# A minibinder against a bacterial plasmid stabilization protein

The starting design is a helical minibinder of 68 residues that lays its third helix against a bacterial plasmid stabilization protein. All structures and binding outcomes described here come from computation, and none has been measured.

Target sequence: MRVRYRRRAKLDVENLYRYIGERDQHAATSVAARIRFAVSRLGAWPYMGHVGSAAKTYEWIVAGLPFVIVYEVDEVANEIAIIAVFHCAQDRP

Starting design: MISIEELERAIDAYDRNKDRMGDKEAVRTMKELIREFKEHVRRLGLTPELRALQPRIFRLQLELDASQ

Backbone model:
């Protein structure tokens, strides 16, 4: 399926790259490659993610990283929409 | 080769205008921006100014991947 990014997801990927890169530039490059690969796989296998908590969403945890990709599948348009990318623990007290 | 400041302004302009661009023009523009960034890195190394642009270049690369 084709992949499209919503505005929230575009900001999320910029912010996560910036956050990691400020601390470890090489780690940011590595994480970026892992996210690119994960999104490519979701395009090929849209239903490999878990059913998300929000209606009509799916979630995929990037292997070995604490990041969740939230997306929707539009079978009529033959595309997935990446809605958000967030850190698994960022909402924990 | 455009300056780093011109590259940053070109990225800003693309982000403001992409909703009014056709798909082919958007792809061409993203490729050009990423190419200009890589050429700067090749010539200058990963300077602090170029590192500051990396998050936006990463996002452009994701969008370009999705368009091809």

At the centre of the interface, binder Phe58 rests against target Val13, Tyr17, Ala32, Ile35 and Arg36, with binder Pro55 and Leu62 a helical turn to either side. Binder Arg59, Glu63 and Asp65 form salt bridges with target Glu14, Lys10 and Arg36, respectively. Each mutant is made from the best design so far, initially this one.

## Helix 3 and the preceding loop

With Ala13Glu and Gln54Arg, predicted binding is diminished. Binder position 13, in helix 1, makes no lasting contact in either form. In helix 3, Arg54 keeps the glutamine's packing and hydrogen bond with target Tyr17 and adds a hydrogen bond to Thr29, while binder Leu46 loses target Gln25. This exchange does not clearly explain the decline, and neither mutation is kept.

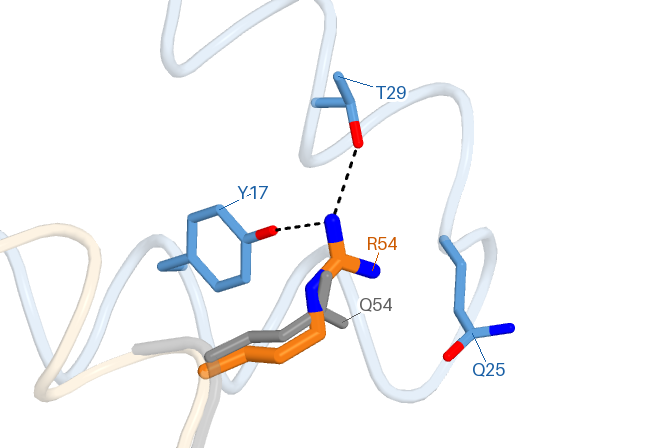
Gln54Arg beside target Tyr17, Gln25 and Thr29, with the old side chain gray, the new one orange and target residues blue. Dashes in these pictures mark polar contacts in a single prediction; the text counts only contacts that most of the models share.

Following Arg56Tyr and Glu63Met, the target is expected to be bound far worse than by the starting design. Binder Arg56 only grazes target Glu14, whereas Glu63 pairs with target Lys10, which uncharged methionine cannot do. The mutant has no reliable placement on the target. The missing salt bridge is a plausible cause, though the mutations are not separated here.

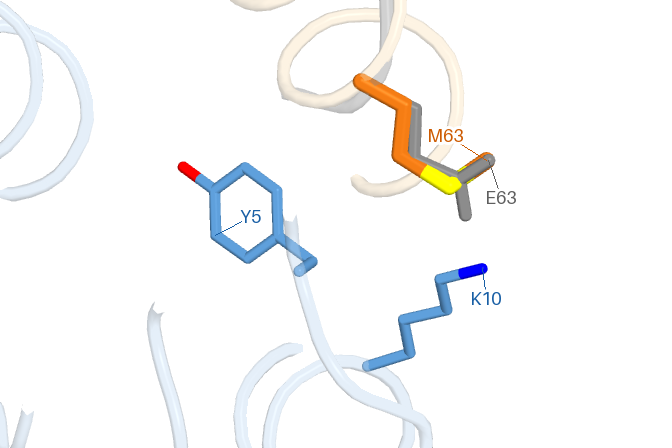
Glu63Met, superimposed on the earlier pose, near target Tyr5 and Lys10.

The Leu62Ile mutant is predicted to bind much more weakly than the starting design. Isoleucine still meets target Tyr5, Val13 and Arg36, but binder Phe58, Arg59 and Ala66 lose their packing against target Ile35, Val13 and Val3, respectively. Branching closer to the backbone may alter how the whole helix sits.

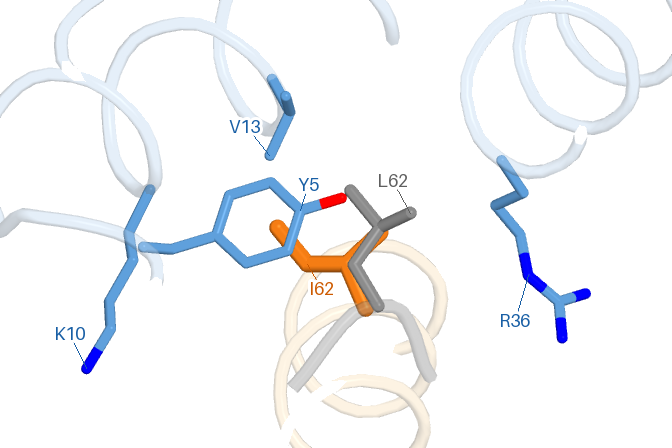
Leu62Ile among target Tyr5, Lys10, Val13 and Arg36.

The mutant carrying Leu46Tyr and Arg59Leu shows far poorer computed binding. Originally, binder Leu46 reaches from the loop to target Gln25, and Arg59 lies across target Lys10, Val13 and Glu14. Tyrosine adds bulk and leucine removes the charge that pairs with Glu14. Either could explain why no dependable complex emerges.

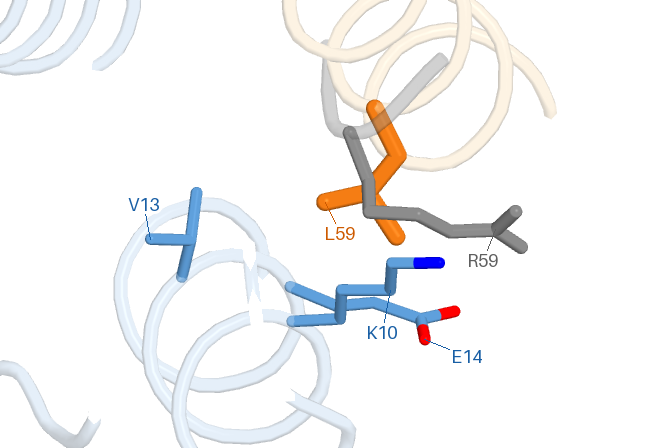
Arg59Leu facing target Lys10, Val13 and Glu14.

If Glu63Leu is introduced, the starting design remains by far the better predicted binder. Leucine might pack along target Lys10, as the glutamate does, but cannot balance its charge, and the binder's position becomes uncertain. This single mutation suggests that the acidic group matters.

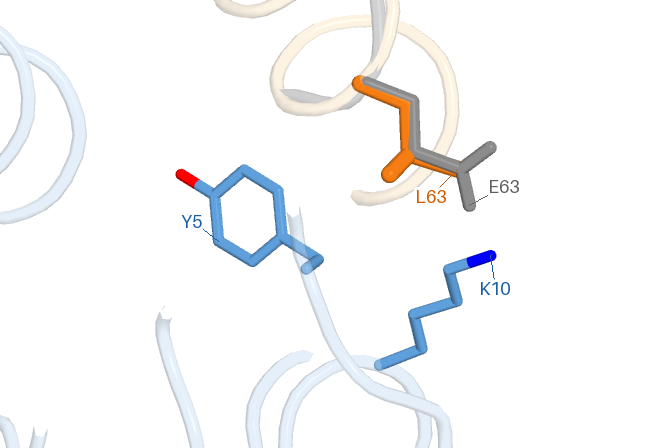
Glu63Leu, overlaid on the earlier pose, beside target Tyr5 and Lys10.

Relative to the starting design, Phe58Lys greatly weakens the modelled association. A flexible, charged chain replaces the ring that covers target Val13, Tyr17, Ala32 and Ile35, and no clear binding mode remains. This largely nonpolar patch probably accommodates a charge poorly.

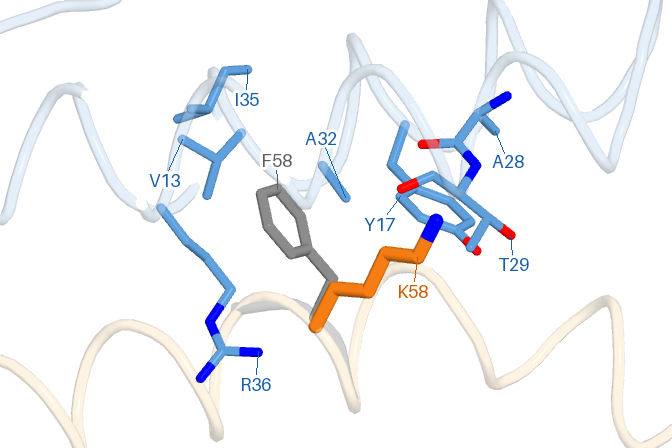
Phe58Lys, placed on the earlier pose, with target Val13, Tyr17, Ala28, Thr29, Ala32, Ile35 and Arg36.

In the presence of Arg59His, predicted binding is sharply diminished. The binder cannot be placed with confidence. Histidine is shorter than arginine and mostly neutral, so it likely reproduces neither the reach over target Lys10 and Val13 nor the salt bridge to Glu14.

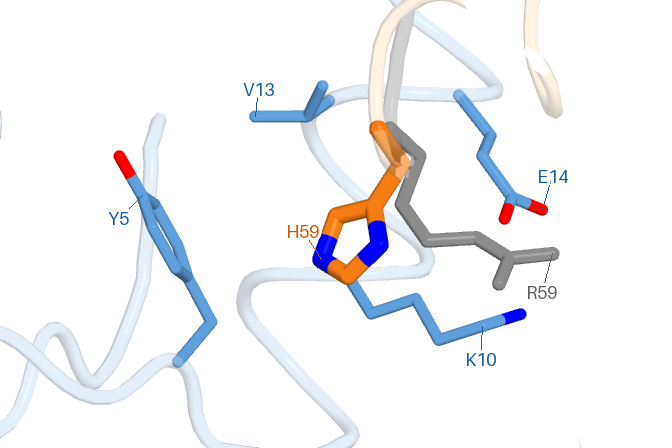
Arg59His near target Tyr5, Lys10, Val13 and Glu14.

After Arg56Lys, the target is expected to be bound less well than by the starting design. Both side chains are positive and only brush target Glu14, so the contacts leave the difference unexplained.

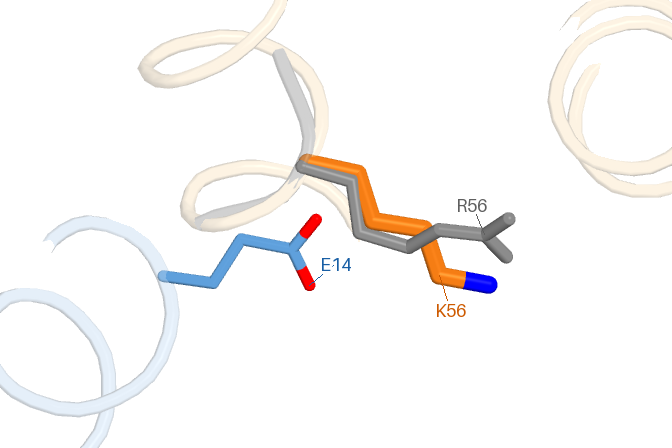
Arg56Lys next to target Glu14.

The mutant with Leu46Ala and Asp65Thr is predicted to bind far more weakly than the starting design. Alanine shortens the loop side chain that touches target Gln25, and threonine lacks the charge that pairs with target Arg36. No convincing arrangement results, and the share of each mutation is unknown.

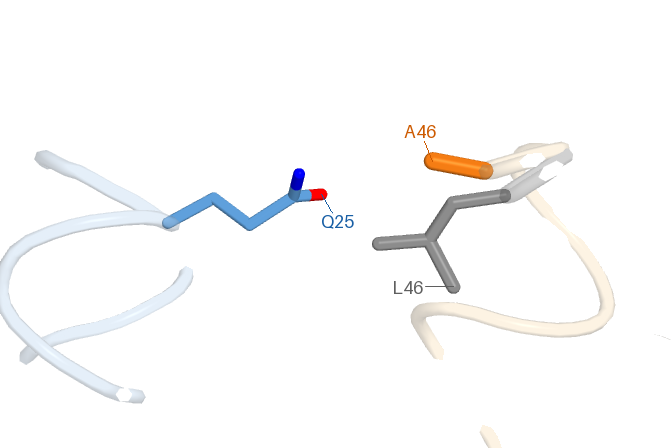
Leu46Ala, superimposed on the earlier pose, opposite target Gln25.

The Pro55Thr mutant shows much poorer computed binding. The binder's proline, early in helix 3, nestles against target Glu14, Tyr17 and Arg18, whereas the threonine mutant finds no well-defined position. A branched, polar side chain may fit this surface less well than the compact ring.

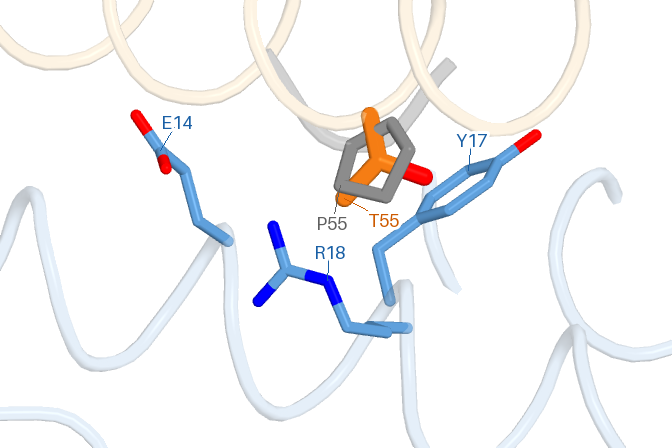
Pro55Thr, overlaid on the earlier pose, against target Glu14, Tyr17 and Arg18.

If Arg51Lys and Leu62Asn are made together, the starting design is predicted to be much the better binder. Binder Arg51 originally leans on target Gln25, and Leu62 on target Tyr5, Val13 and Arg36. The mutant's contacts are too uncertain to read. Polar asparagine seems ill suited to the leucine's site, but the lysine may also contribute.

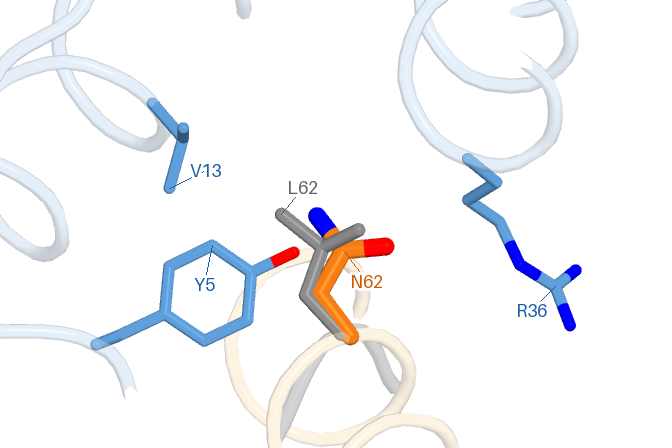
Leu62Asn, placed on the earlier pose, among target Tyr5, Val13 and Arg36.

Compared with the starting design, Pro55Ala markedly weakens the modelled association. Alanine offers less surface to target Glu14, Tyr17 and Arg18, and the complex is poorly defined. Since both alanine and threonine fare badly, proline's ring shape or its constraint on the backbone probably matters more than polarity alone.

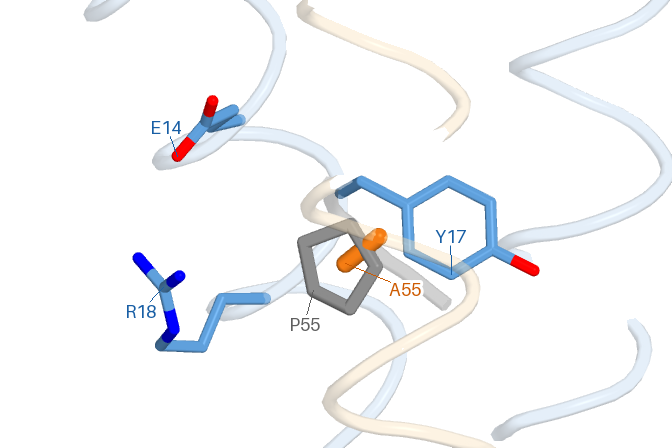
Pro55Ala, superimposed on the earlier pose, beside target Glu14, Tyr17 and Arg18.

## Helices 1 and 2

With Lys18Glu and Asp23Glu, predicted binding is enhanced. In helix 1, binder Lys18 holds a positive charge close to target Lys10, and glutamate turns that likely repulsion into a salt bridge. In helix 2, Asp23 has no stable contact, while the longer Glu23 just reaches target Arg2. Both may help by complementing basic residues, and neither is tested alone. The double mutant becomes the best design so far.

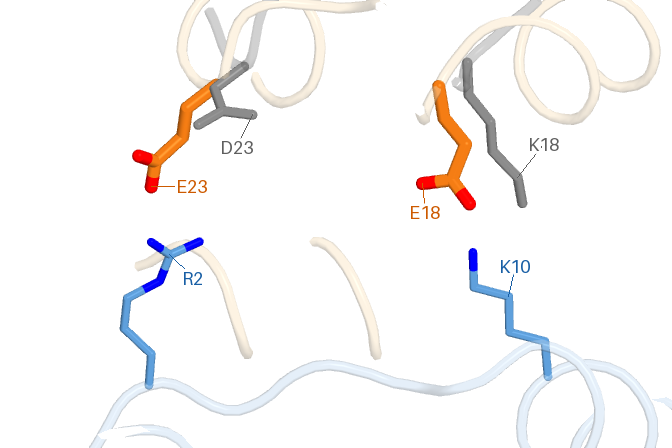
Lys18Glu and Asp23Glu with target Arg2 and Lys10.

## Helix 3 from its centre to its end

Following Glu23Asp and Phe58Arg, the target is expected to be bound far worse than by the best design so far. The first mutation shortens the side chain near target Arg2, the second brings a charge to the nonpolar patch, and no reliable complex is obtained. The resemblance to Phe58Lys suggests the lost ring as a cause, without excluding an effect at position 23.

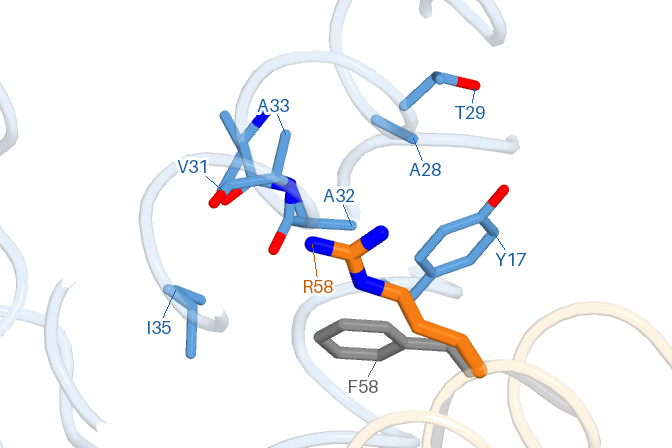
Phe58Arg, overlaid on the earlier pose, with target Tyr17, Ala28, Thr29, Val31, Ala32, Ala33 and Ile35.

The mutant combining Arg59Phe and Gln61Met is predicted to bind much more weakly than the best design so far. Phe59 lies against target Tyr5, Lys10 and Val13 but gives up Glu14, and Met61 loses the glutamine's contact with target Arg36. Binder Asp15 replaces Glu18 as a partner of target Lys10, and binder Asp65 gains packing against Arg36. Meanwhile, binder Gln54 loses its hydrogen bond to target Tyr17, and Phe58 parts from target Ile35. The new contacts apparently do not make up for those lost.

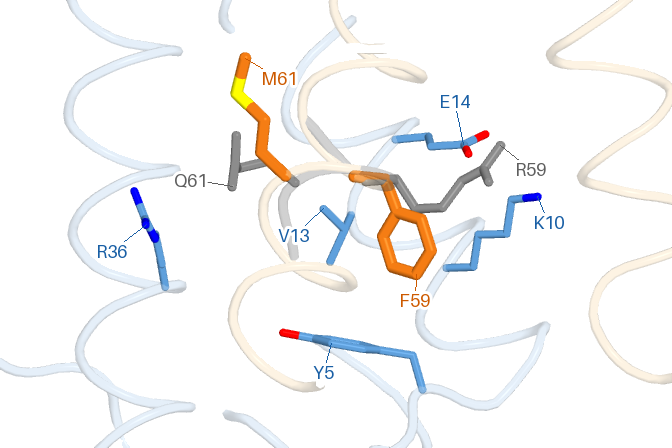
Arg59Phe and Gln61Met near target Tyr5, Lys10, Val13, Glu14 and Arg36.

The Ala66Gly mutant shows better computed binding than the best design so far. At the end of helix 3, the binder's alanine rests on target Val3, which lies in a strand. Glycine instead forms a hydrogen bond with Val3, backbone to backbone. Removing the methyl group may allow the closer approach or backbone geometry that this bond requires. The mutation is carried forward.

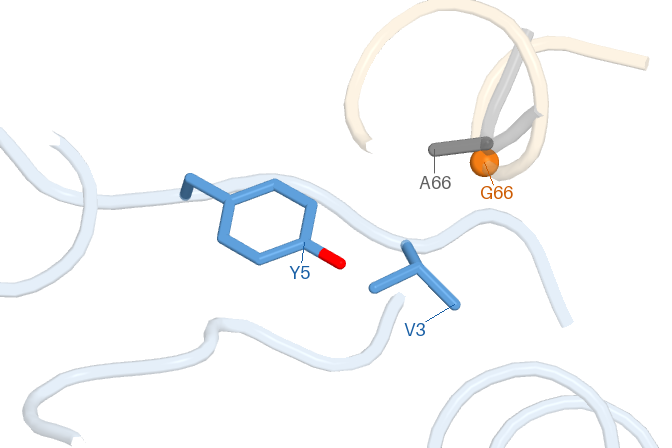
Ala66Gly beside target Val3 and Tyr5.

Relative to this Gly66 design, Phe58Lys greatly weakens the modelled association. The aromatic packing on target Val13, Tyr17, Ala32, Ile35 and Arg36 is removed, and the binder again lacks a trustworthy placement. The added peripheral contacts seem unable to replace it, and the mutation is discarded.

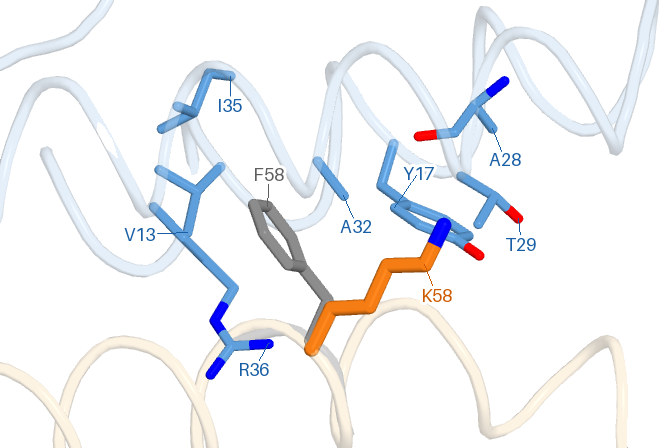
Phe58Lys, placed on the earlier pose, among target Val13, Tyr17, Ala28, Thr29, Ala32, Ile35 and Arg36.

## The interface as a whole

The best design overall carries Lys18Glu, Asp23Glu and Ala66Gly, and is predicted to bind far better than the starting design. In its confidently modelled interface, binder Glu23 forms a salt bridge with target Arg2, and binder Arg51 a hydrogen bond with target Gln25.

Final design: MISIEELERAIDAYDRNEDRMGEKEAVRTMKELIREFKEHVRRLGLTPELRALQPRIFRLQLELDGSQ

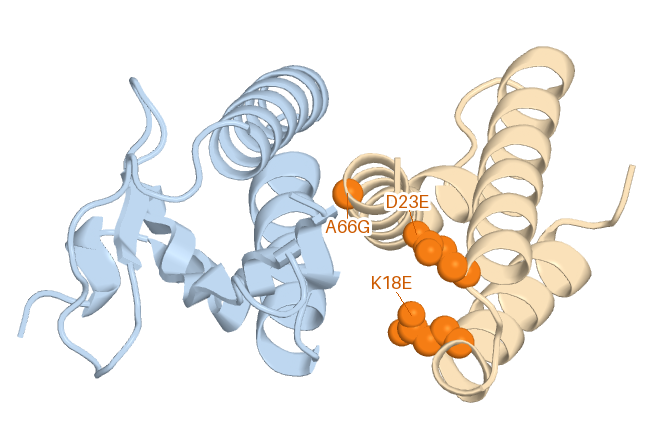
The final complex, with the target pale blue, the binder pale orange and side chains that differ from the start as orange spheres.

The predictions favor a closely fitted nonpolar core on helix 3: Phe58 over target Val13, Tyr17, Ala32 and Ile35, flanked by Pro55 and Leu62. Around it they favor complementary charges, with binder Arg59 facing target Glu14, Glu18 and Glu63 facing Lys10, Glu23 facing Arg2, and Asp65 facing Arg36. The evidence for positions 18, 23 and 65 comes only from paired mutations. At position 66, they prefer a glycine whose backbone bonds to target Val3.

They disfavor a positive charge at position 58, the loss of charge at 59 or 63, and alanine or threonine at 55. Even the conservative exchanges Leu62Ile and Arg56Lys lower predicted binding and are best avoided.